The target is a DUF2922 domain-containing protein from Marinilactibacillus.

Target sequence: MSTTLELRFKTGEGKSKTLGISQPVMGLDSEVVEAAMQKVVDQNMFEKEGVNLFESIKGARYVTRTVDELFETE

Starting nanobody, numbered sequentially along the chain: QVQLVESGGGLVQAGGSLRLSCAASERTFGTSIIGWFRQAPGKEREFVAAIYWDDGETDYADSVKGRFTISRDNNKNTISLQMNSLKPEDTAVYYCAALYFVLSAGKLYTPDHWGQGTQVTVSS

Co-folded model of the target and the binder:
């Protein structure tokens, strides 16, 4: 079982960009996460060829993967 | 704060290769993206390449696609930029930078400034 916190942004061209944080702190307040994401937007460090990679906030989510193995030979 | 130190620059003839390194002063837990940027004399700093720490995906400026490769070395906690088929227009000071997402106590940590970089000079 693994969980990633996905920080989802829109680029300056309207495409999606996602930053994944592994082993995140669980139960984070949405306002806290949004404030942190806004800091990334405001810093504007990652501009590729005139297009910001982190122009605006799209959303944030926890994504958990689990594997229930039905069989394995050996 | 985490400090990033660039190394590996030098003088090389066109068509040659160089490998740049970016070392972190401490663990990069929470880091989601590390990138290379460059600034030629009289020009603005421009994006070169980035690697997403979690899944290893990469992104490149069109001008370097197929020639440059960004990679990470999990054993040494470093990011490398392999630059092949170098051209005079690749001459610049190269910088690394990162977004550090340490969510301890609900805060993200990001670098405040650029370092001195490493000079790459490609002669014709």
């Amino acid at each position: 079982m693994s969980t990633t916190l996905e920080l989802r942004f829109k680029t300056g061209e309207g495409k999606s960009k996602t930053l994944g944080i592994s082993q995140p702190v669980m139960g984070l307040d949405s306002e806290v996460v949004e404030a942190a994401m806004q800091k990334v937007v405001d810093q504007n460090m990652f501009e590729k060829e005139g297009v910001n990679l982190f122009e605006s906030i799209k959303g944030a989510r926890y994504v958990t993967r689990t594997v229930d193995e039905l069989f394995e030979t050996e | 704060q985490v400090q990033l130190v660039e190394s590996g620059g030098g003088l090389v003839q066109a068509g040659g290769s160089l490998r740049l390194s970016c070392a972190a002063s401490e663990r990069t837990f929470g880091t989601s993206i590390i990138g290379w940027f460059r600034q030629a004399p009289g020009k603005e700093r421009e994006f070169v390449a980035a690697i997403y720490w979690d899944d290893g995906e990469t992104d490149y400026a069109d001008s370097v696609k197929g020639r440059f490769t960004i990679s990470r070395d999990n054993n040494k906690n470093t990011i490398s930029l392999q630059m092949n088929s170098l051209k005079p227009e690749d001459t610049a000071v190269y910088y690394c930078a990162a977004l550090y997402f340490v969510l301890s106590a609900g805060k993200l940590y990001t670098p405040d400034h650029w370092g001195q970089g490493t000079q790459v000079t490609v002669s014709s």

All structures and outcomes here are computational, judged from predicted models of the complex with no laboratory measurement.

## Round 1: Asp54

Asparagine in place of the binder's Asp54, in CDR2, was predicted to improve binding greatly. Both side chains hydrogen-bonded to target Ser22, but asparagine also lay against target Gly20. A neutral amide costs less to remove from water than a carboxylate, which may explain the gain. This design became the current lead.

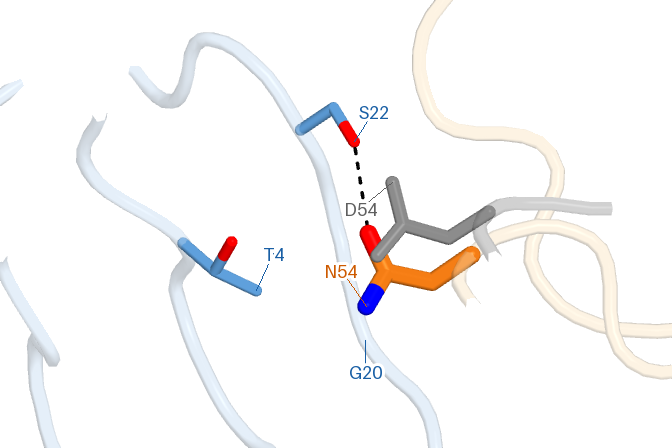
Asparagine (orange) in place of Asp54 (gray), with target Thr4, Gly20 and Ser22 in blue. Here and below, any dashes link polar atoms that lie close in one sampled model; some don't hold up in repeat predictions, and the text doesn't count them.

## Round 2: Ser32

Glycine in place of Ser32, in CDR1, was computed to be unfavorable. Serine had rested on Leu19 in a target strand, whereas glycine only grazed Leu19 and Gly20. Binder Thr31 reached target Ile21 and binder Tyr52 hydrogen-bonded to target Lys17, but these gains apparently did not offset the missing side chain. The mutation was dropped.

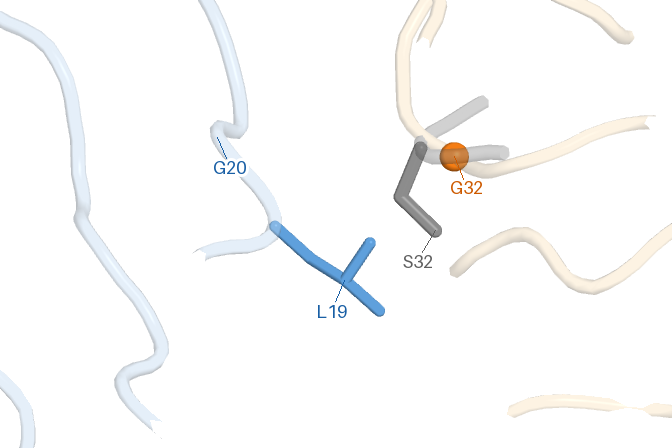
Glycine in place of Ser32, near target Leu19 and Gly20.

## Round 3: Ser32 and Asn54

Glycine in place of Ser32, together with tyrosine in place of Asn54, was expected to reduce affinity. Tyrosine touched target Thr4 and Gly20 but gave up the hydrogen bond to Ser22, and binder Leu99 lost target Val40. Since the glycine was unfavorable alone, tyrosine's own effect remained unclear. The current lead stood.

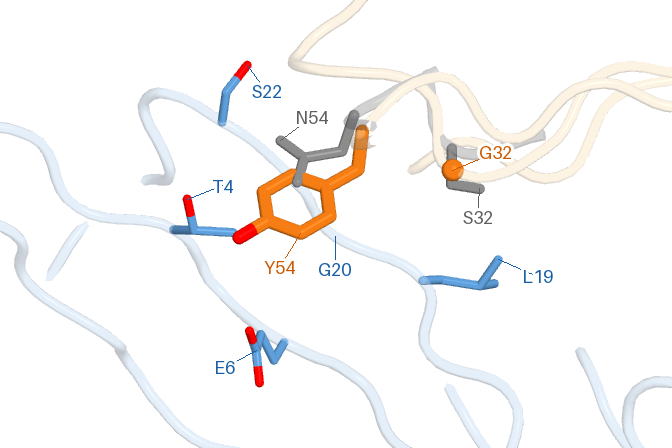
Tyrosine in place of Asn54 and glycine in place of Ser32, with target Thr4, Leu19, Gly20 and Ser22.

## Round 4: Tyr52 and Leu103

Histidine in place of Tyr52 in CDR2 and isoleucine in place of Leu103 in CDR3 were predicted to destabilize the complex severely. Tyr52 had covered target Lys17 and Leu19, while Leu103 met target Leu28. The variant could not be placed reliably on the target, so contacts could not show which mutation was responsible. Neither was kept.

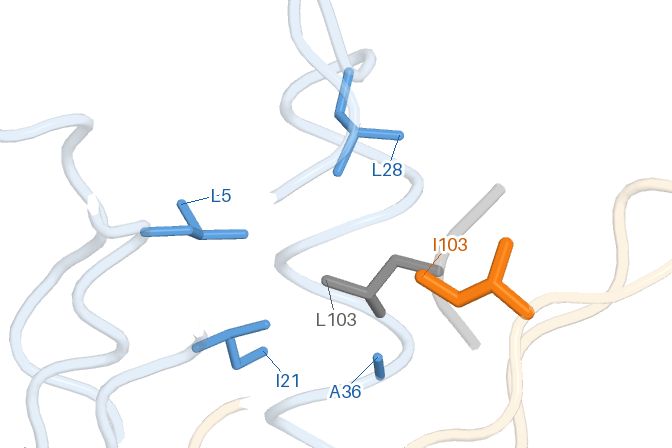
Isoleucine in place of Leu103, overlaid on the earlier design's pose, with target Leu5, Ile21, Leu28 and Ala36.

## Round 5: Ile33

With methionine in place of Ile33, in CDR1, the design was far inferior by the score and was discarded. Isoleucine had sat among target Leu19, Phe46 and Phe54, and the variant had no dependable modelled pose. Methionine is also hydrophobic, so this site probably depends on isoleucine's compact, beta-branched shape.

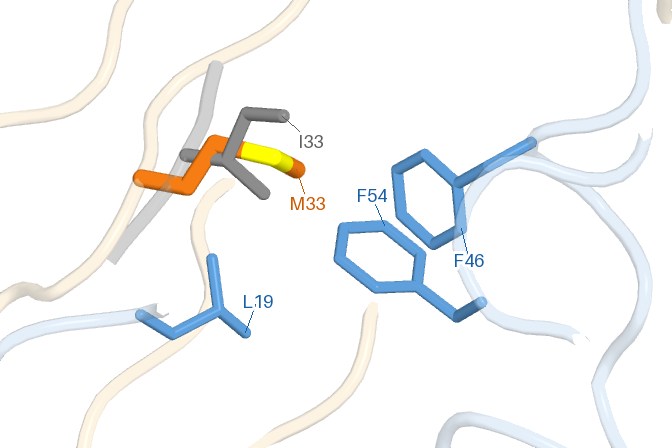
Methionine in place of Ile33, with target Leu19, Phe46 and Phe54.

## Round 6: Ala50 and Tyr52

Leucine in place of Ala50 and proline in place of Tyr52, both in CDR2, were predicted to impair binding sharply. Again the binder's placement was uncertain. Leucine may have crowded target Phe46, which alanine had just brushed, or proline may have distorted the backbone facing target Lys17 and Leu19. Both were set aside.

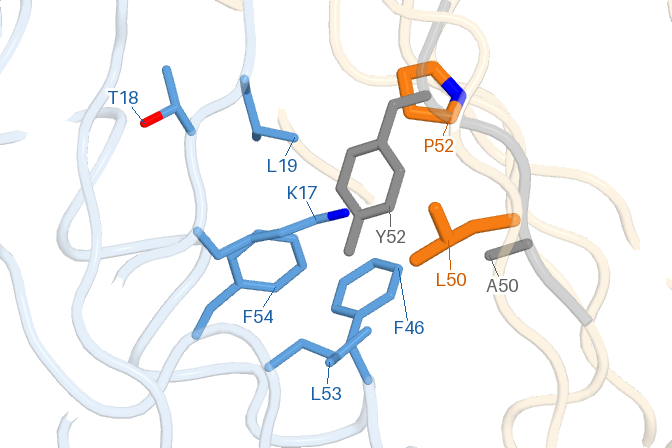
Proline in place of Tyr52 and leucine in place of Ala50, with target Lys17, Leu19, Phe46 and Phe54.

## Round 7: Ser32, Tyr52, Leu103 and Asp112

This round put glycine in place of Ser32, isoleucine in place of Tyr52, phenylalanine in place of Leu103 and proline in place of Asp112. The combination was predicted to stabilize the complex and became the current lead.

Ile52 preserved the contacts with target Lys17 and Leu19. In CDR3, Phe103 added target Val25 to Leu28, and Pro112 settled against target Gln43 and Met45, where aspartate had made no lasting contact. Broader nonpolar coverage is a plausible cause, though no single mutation can be credited. Gly32, unfavorable alone, may simply have been carried along.

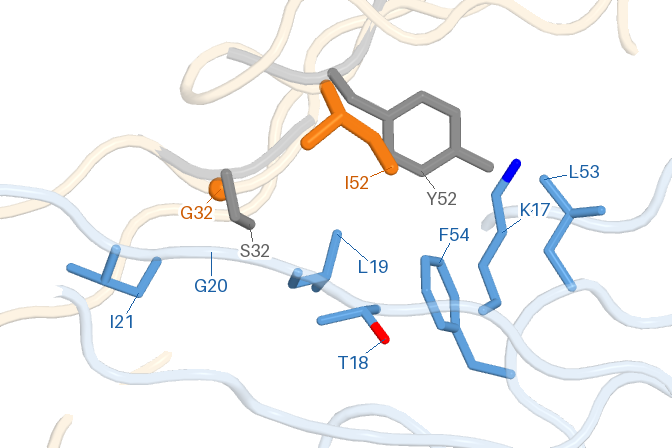
Isoleucine in place of Tyr52 and glycine in place of Ser32, along target Lys17 to Ile21.

## Round 8: Ile34 and Lys107

Methionine in place of Ile34 in CDR1, with leucine in place of Lys107 in CDR3, was expected to enhance affinity. Position 34 stayed at the fringe of target Phe46. Leu107 made a firmer contact than lysine with Val32 on the target helix, as suits a nonpolar partner. Binder Phe103 also gained target Ile21 and Pro24, and binder Asp59 gained target Leu53. The two mutations were not separated, and both entered the current lead.

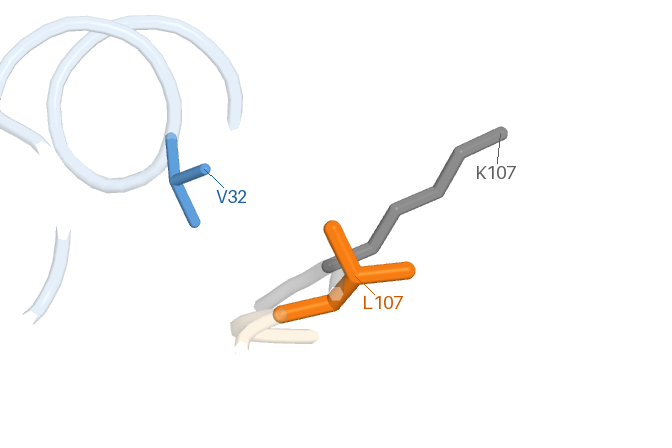
Leucine in place of Lys107, beside target Val32.

## Round 9: Gly32, Ile33, Asn54 and Leu108

Aspartate in place of Gly32, leucine in place of Ile33, and glycine in place of both Asn54 and Leu108 were computed to be highly unfavorable. Asp32 found no stable partner, Leu33 held target Phe46 and Phe54 but lost Leu19, and Gly54 only skimmed target Gly20. Gly108 gave up target Ala36, and neighboring Leu107 left target Val32. Weaker coverage of both strand and helix probably outweighed the new contacts elsewhere. None was retained.

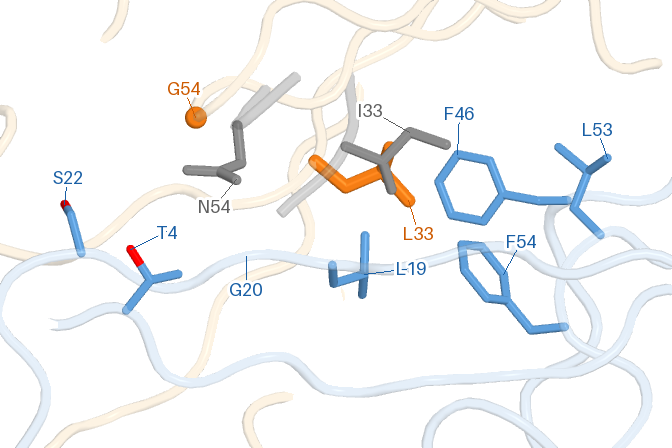
Leucine in place of Ile33 and glycine in place of Asn54, with target Leu19, Gly20, Phe46 and Phe54.

## Round 10: Thr31

Isoleucine in place of Thr31, in CDR1, left predicted binding essentially unchanged. Either residue made only glancing contact with target Gly20, so the extra hydrophobicity seemingly had little surface to act on. The current lead kept threonine.

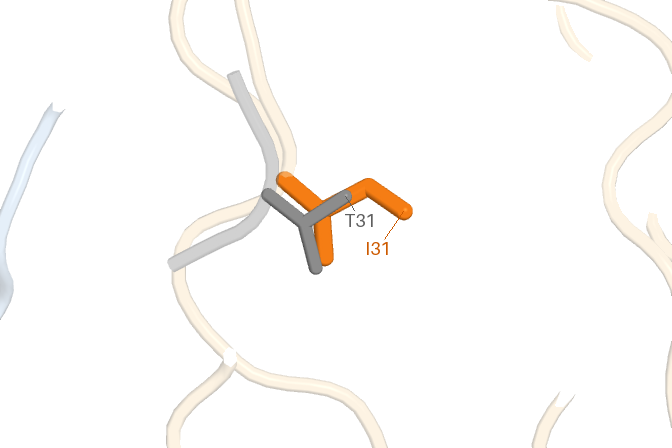
Isoleucine in place of Thr31, with no target residue near enough to be drawn.

## Round 11: Tyr109 and Thr110

A large loss of affinity was predicted for leucine in place of Tyr109 and proline in place of Thr110, both in CDR3. Leu109 newly met Ala36, Lys39 and Val40 on the target helix. However, Pro110 lost threonine's contacts with Ala36 and Val40 and its backbone hydrogen bond to Gln43. Binder Leu107 and Leu108 also lost their helix contacts, suggesting that the loop had shifted. The pair was rejected.

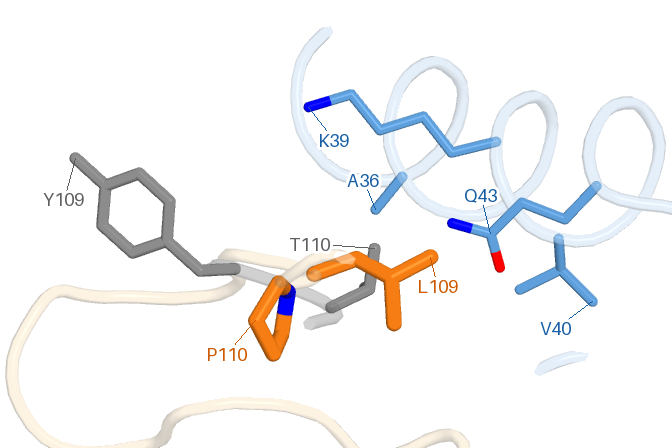
Proline in place of Thr110 and leucine in place of Tyr109, with the old binder overlaid on the new pose beside target Ala36, Lys39, Val40 and Gln43.

## Round 12: Gly30 and Pro111

Serine in place of Gly30 in CDR1 and isoleucine in place of Pro111 in CDR3 gave a design superior by the score, which became the current lead. Direct contacts did not explain this: position 30 remained marginal to target Ile21, and neither residue at 111 consistently touched the target. The effect may have been indirect, since binder Thr110 exchanged its hydrogen bond with target Gln43 for one to the backbone of Ala36 and came to rest against Lys39.

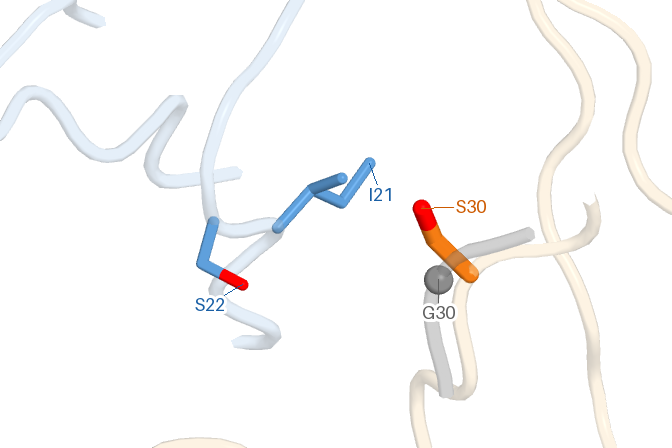
Serine in place of Gly30, near target Ile21 and Ser22.

## Round 13: Asp55

Serine in place of Asp55, in CDR2, was computed to be about neutral and was not adopted. Neither side chain engaged the target persistently. In contrast to neighboring position 54, removing a negative charge here appeared to matter little, probably because it lay outside the interface.

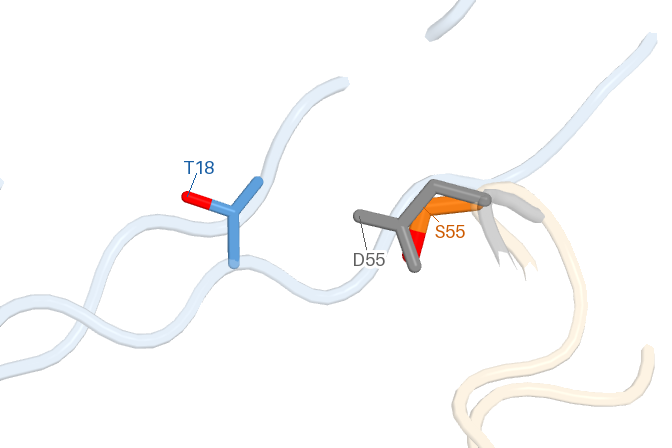
Serine in place of Asp55, with target Thr18.

## Round 14: Ala50, Asp59, Phe103 and Pro112

The mutations were proline in place of Ala50, methionine in place of both Asp59 and Phe103, and isoleucine in place of Pro112. Together they were predicted to destabilize the complex strongly.

Met59 could not form aspartate's salt bridges with target Lys17 and Lys48. Met103 held target Ile21, Pro24 and Val25 but lost Leu5 and Leu28, and binder Asp62 lost its backbone hydrogen bond to target Glu49. Positions 50 and 112 kept their partners. The missing charge and aromatic ring were likely contributors, although neither was isolated. The current lead was unchanged.

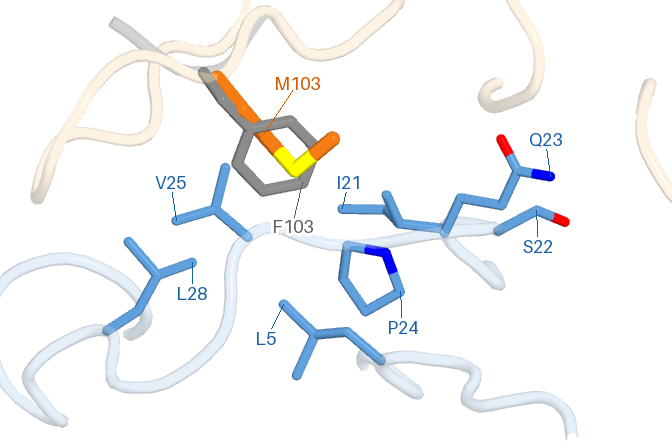
Methionine in place of Phe103, among target Leu5, Ile21, Pro24, Val25 and Leu28.

## Round 15: Leu99 and Gly106

Glutamate in place of Leu99 and leucine in place of Gly106, both in CDR3, made little difference to predicted affinity. Glu99 touched target Val40 instead of Met45 and Phe46, while Leu106 and binder Leu108 gained target Leu28. Those gains may have balanced the cost of a charge on a hydrophobic surface, so glutamate was not shown to be harmless alone. Neither mutation was carried forward.

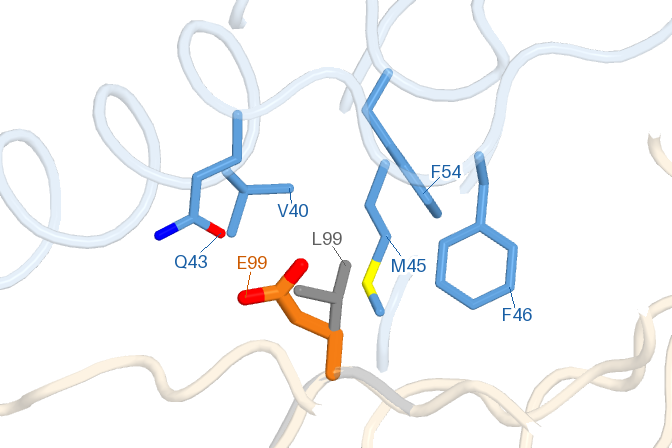
Glutamate in place of Leu99, with target Val40, Met45 and Phe46.

## Round 16: Asp59 and Ala98

Tyrosine in place of Asp59 in CDR2, paired with serine in place of Ala98 in CDR3, was predicted to impair binding. Tyrosine hydrogen-bonded to target Lys17 and kept Leu53, but the salt bridges to Lys17 and Lys48 disappeared. Position 98 remained peripheral to target Met45 and Phe46. As in round 14, the result suggested that the lysines prefer an acidic partner. Both mutations were dropped.

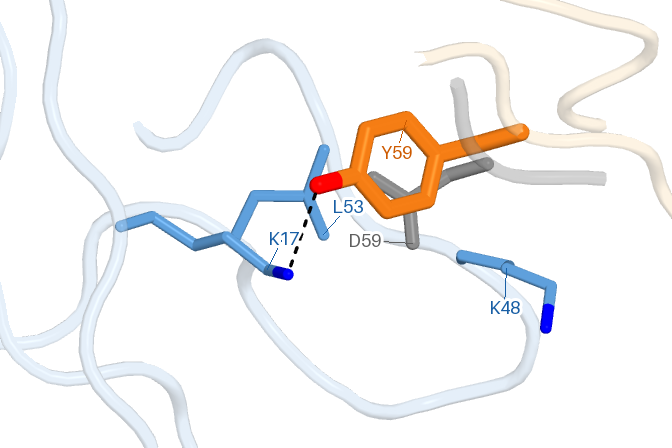
Tyrosine in place of Asp59, with target Lys17, Lys48 and Leu53.

## Round 17: Thr31, Met34, Glu57 and Phe101

Leucine in place of both Thr31 and Glu57, phenylalanine in place of Met34 and tyrosine in place of Phe101 made the design inferior by the score. Positions 31 and 34 stayed marginal. In CDR2, Leu57 forfeited a salt bridge to target Lys17. In CDR3, Tyr101 kept target Leu7, Leu19 and Ile21 but lost Val40, perhaps because its hydroxyl suited that nonpolar pocket poorly. Either loss could have mattered, and the current lead stood.

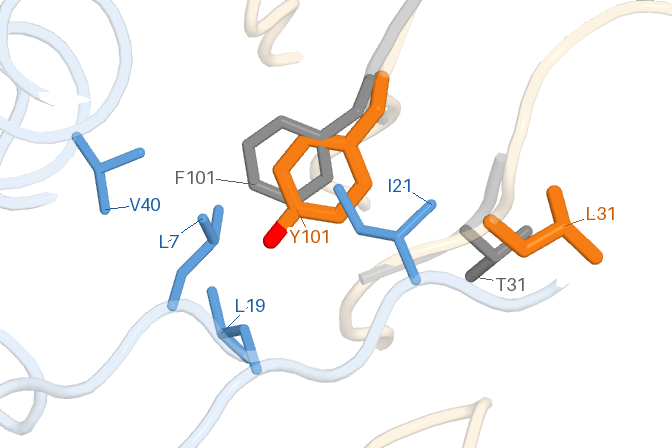
Tyrosine in place of Phe101 and leucine in place of Thr31, with target Leu7, Leu19, Ile21 and Val40.

## Round 18: Ile52 and Phe101

Tryptophan in place of Ile52 and leucine in place of Phe101 were expected to reduce affinity. Trp52 extended its reach to target Thr18, Leu53 and Phe54. Leu101, however, retained only target Ile21, losing Leu7, Leu19 and Val40, and binder Leu99 lost target Met45 and Phe46. The added surface at 52 apparently did not compensate for an underfilled pocket. Neither was kept.

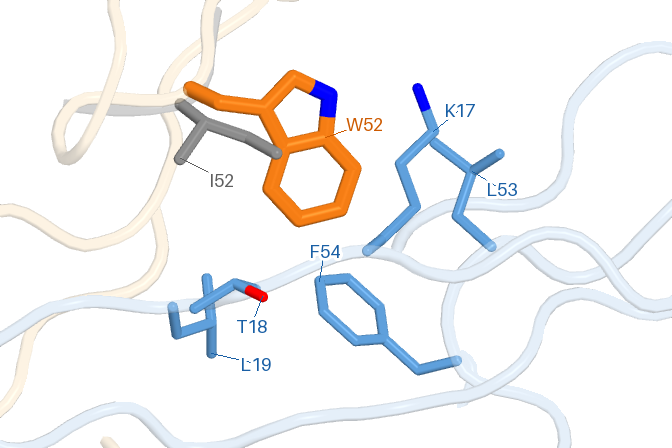
Tryptophan in place of Ile52, with target Lys17, Thr18, Leu19, Leu53 and Phe54.

## The final design and what the target favors

The best design came from round 12 and was predicted to bind far better than the start, with a confidently modelled interface. It carried the mutations to Ser30, Gly32, Met34, Ile52, Asn54, Phe103, Leu107, Ile111 and Pro112.

Final sequence: QVQLVESGGGLVQAGGSLRLSCAASERTFSTGIMGWFRQAPGKEREFVAAIIWNDGETDYADSVKGRFTISRDNNKNTISLQMNSLKPEDTAVYYCAALYFVFSAGLLYTIPHWGQGTQVTVSS

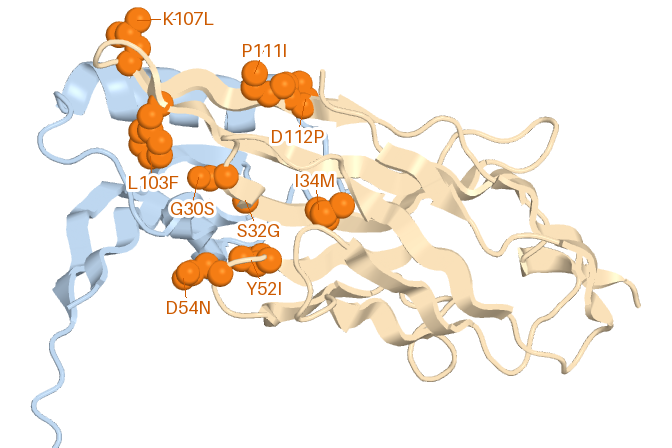
The final complex, with the target pale blue, the binder pale orange and side chains differing from the start as orange spheres.

The predictions favor hydrophobic side chains shaped to the target's nonpolar face. Binder Ile33 fitted against target Leu19, Phe46 and Phe54, and Ile52 against Lys17 and Leu19. Binder Phe101 bridged target Leu7, Leu19, Ile21 and Val40, while Phe103 covered Leu5, Ile21, Pro24, Val25 and Leu28. Binder Leu107, Leu108 and Thr110 followed the target helix, and Leu99, Pro112 and Trp114 gathered around target Met45.

At the polar edge, the models favor acids at binder 57 and 59, facing target Lys17 and, for 59, Lys48. They prefer neutral asparagine at binder 54, beside target Gly20, which was the only improvement traced to a single mutation.

They argue against methionine at binder 33 and glycine at 32 as lone changes. Less certainly, since other mutations came with them, they discourage replacing either phenylalanine, removing the acids, or placing proline at 50, 52 or 110. The changes tried singly at peripheral positions 31 and 55 brought no predicted benefit.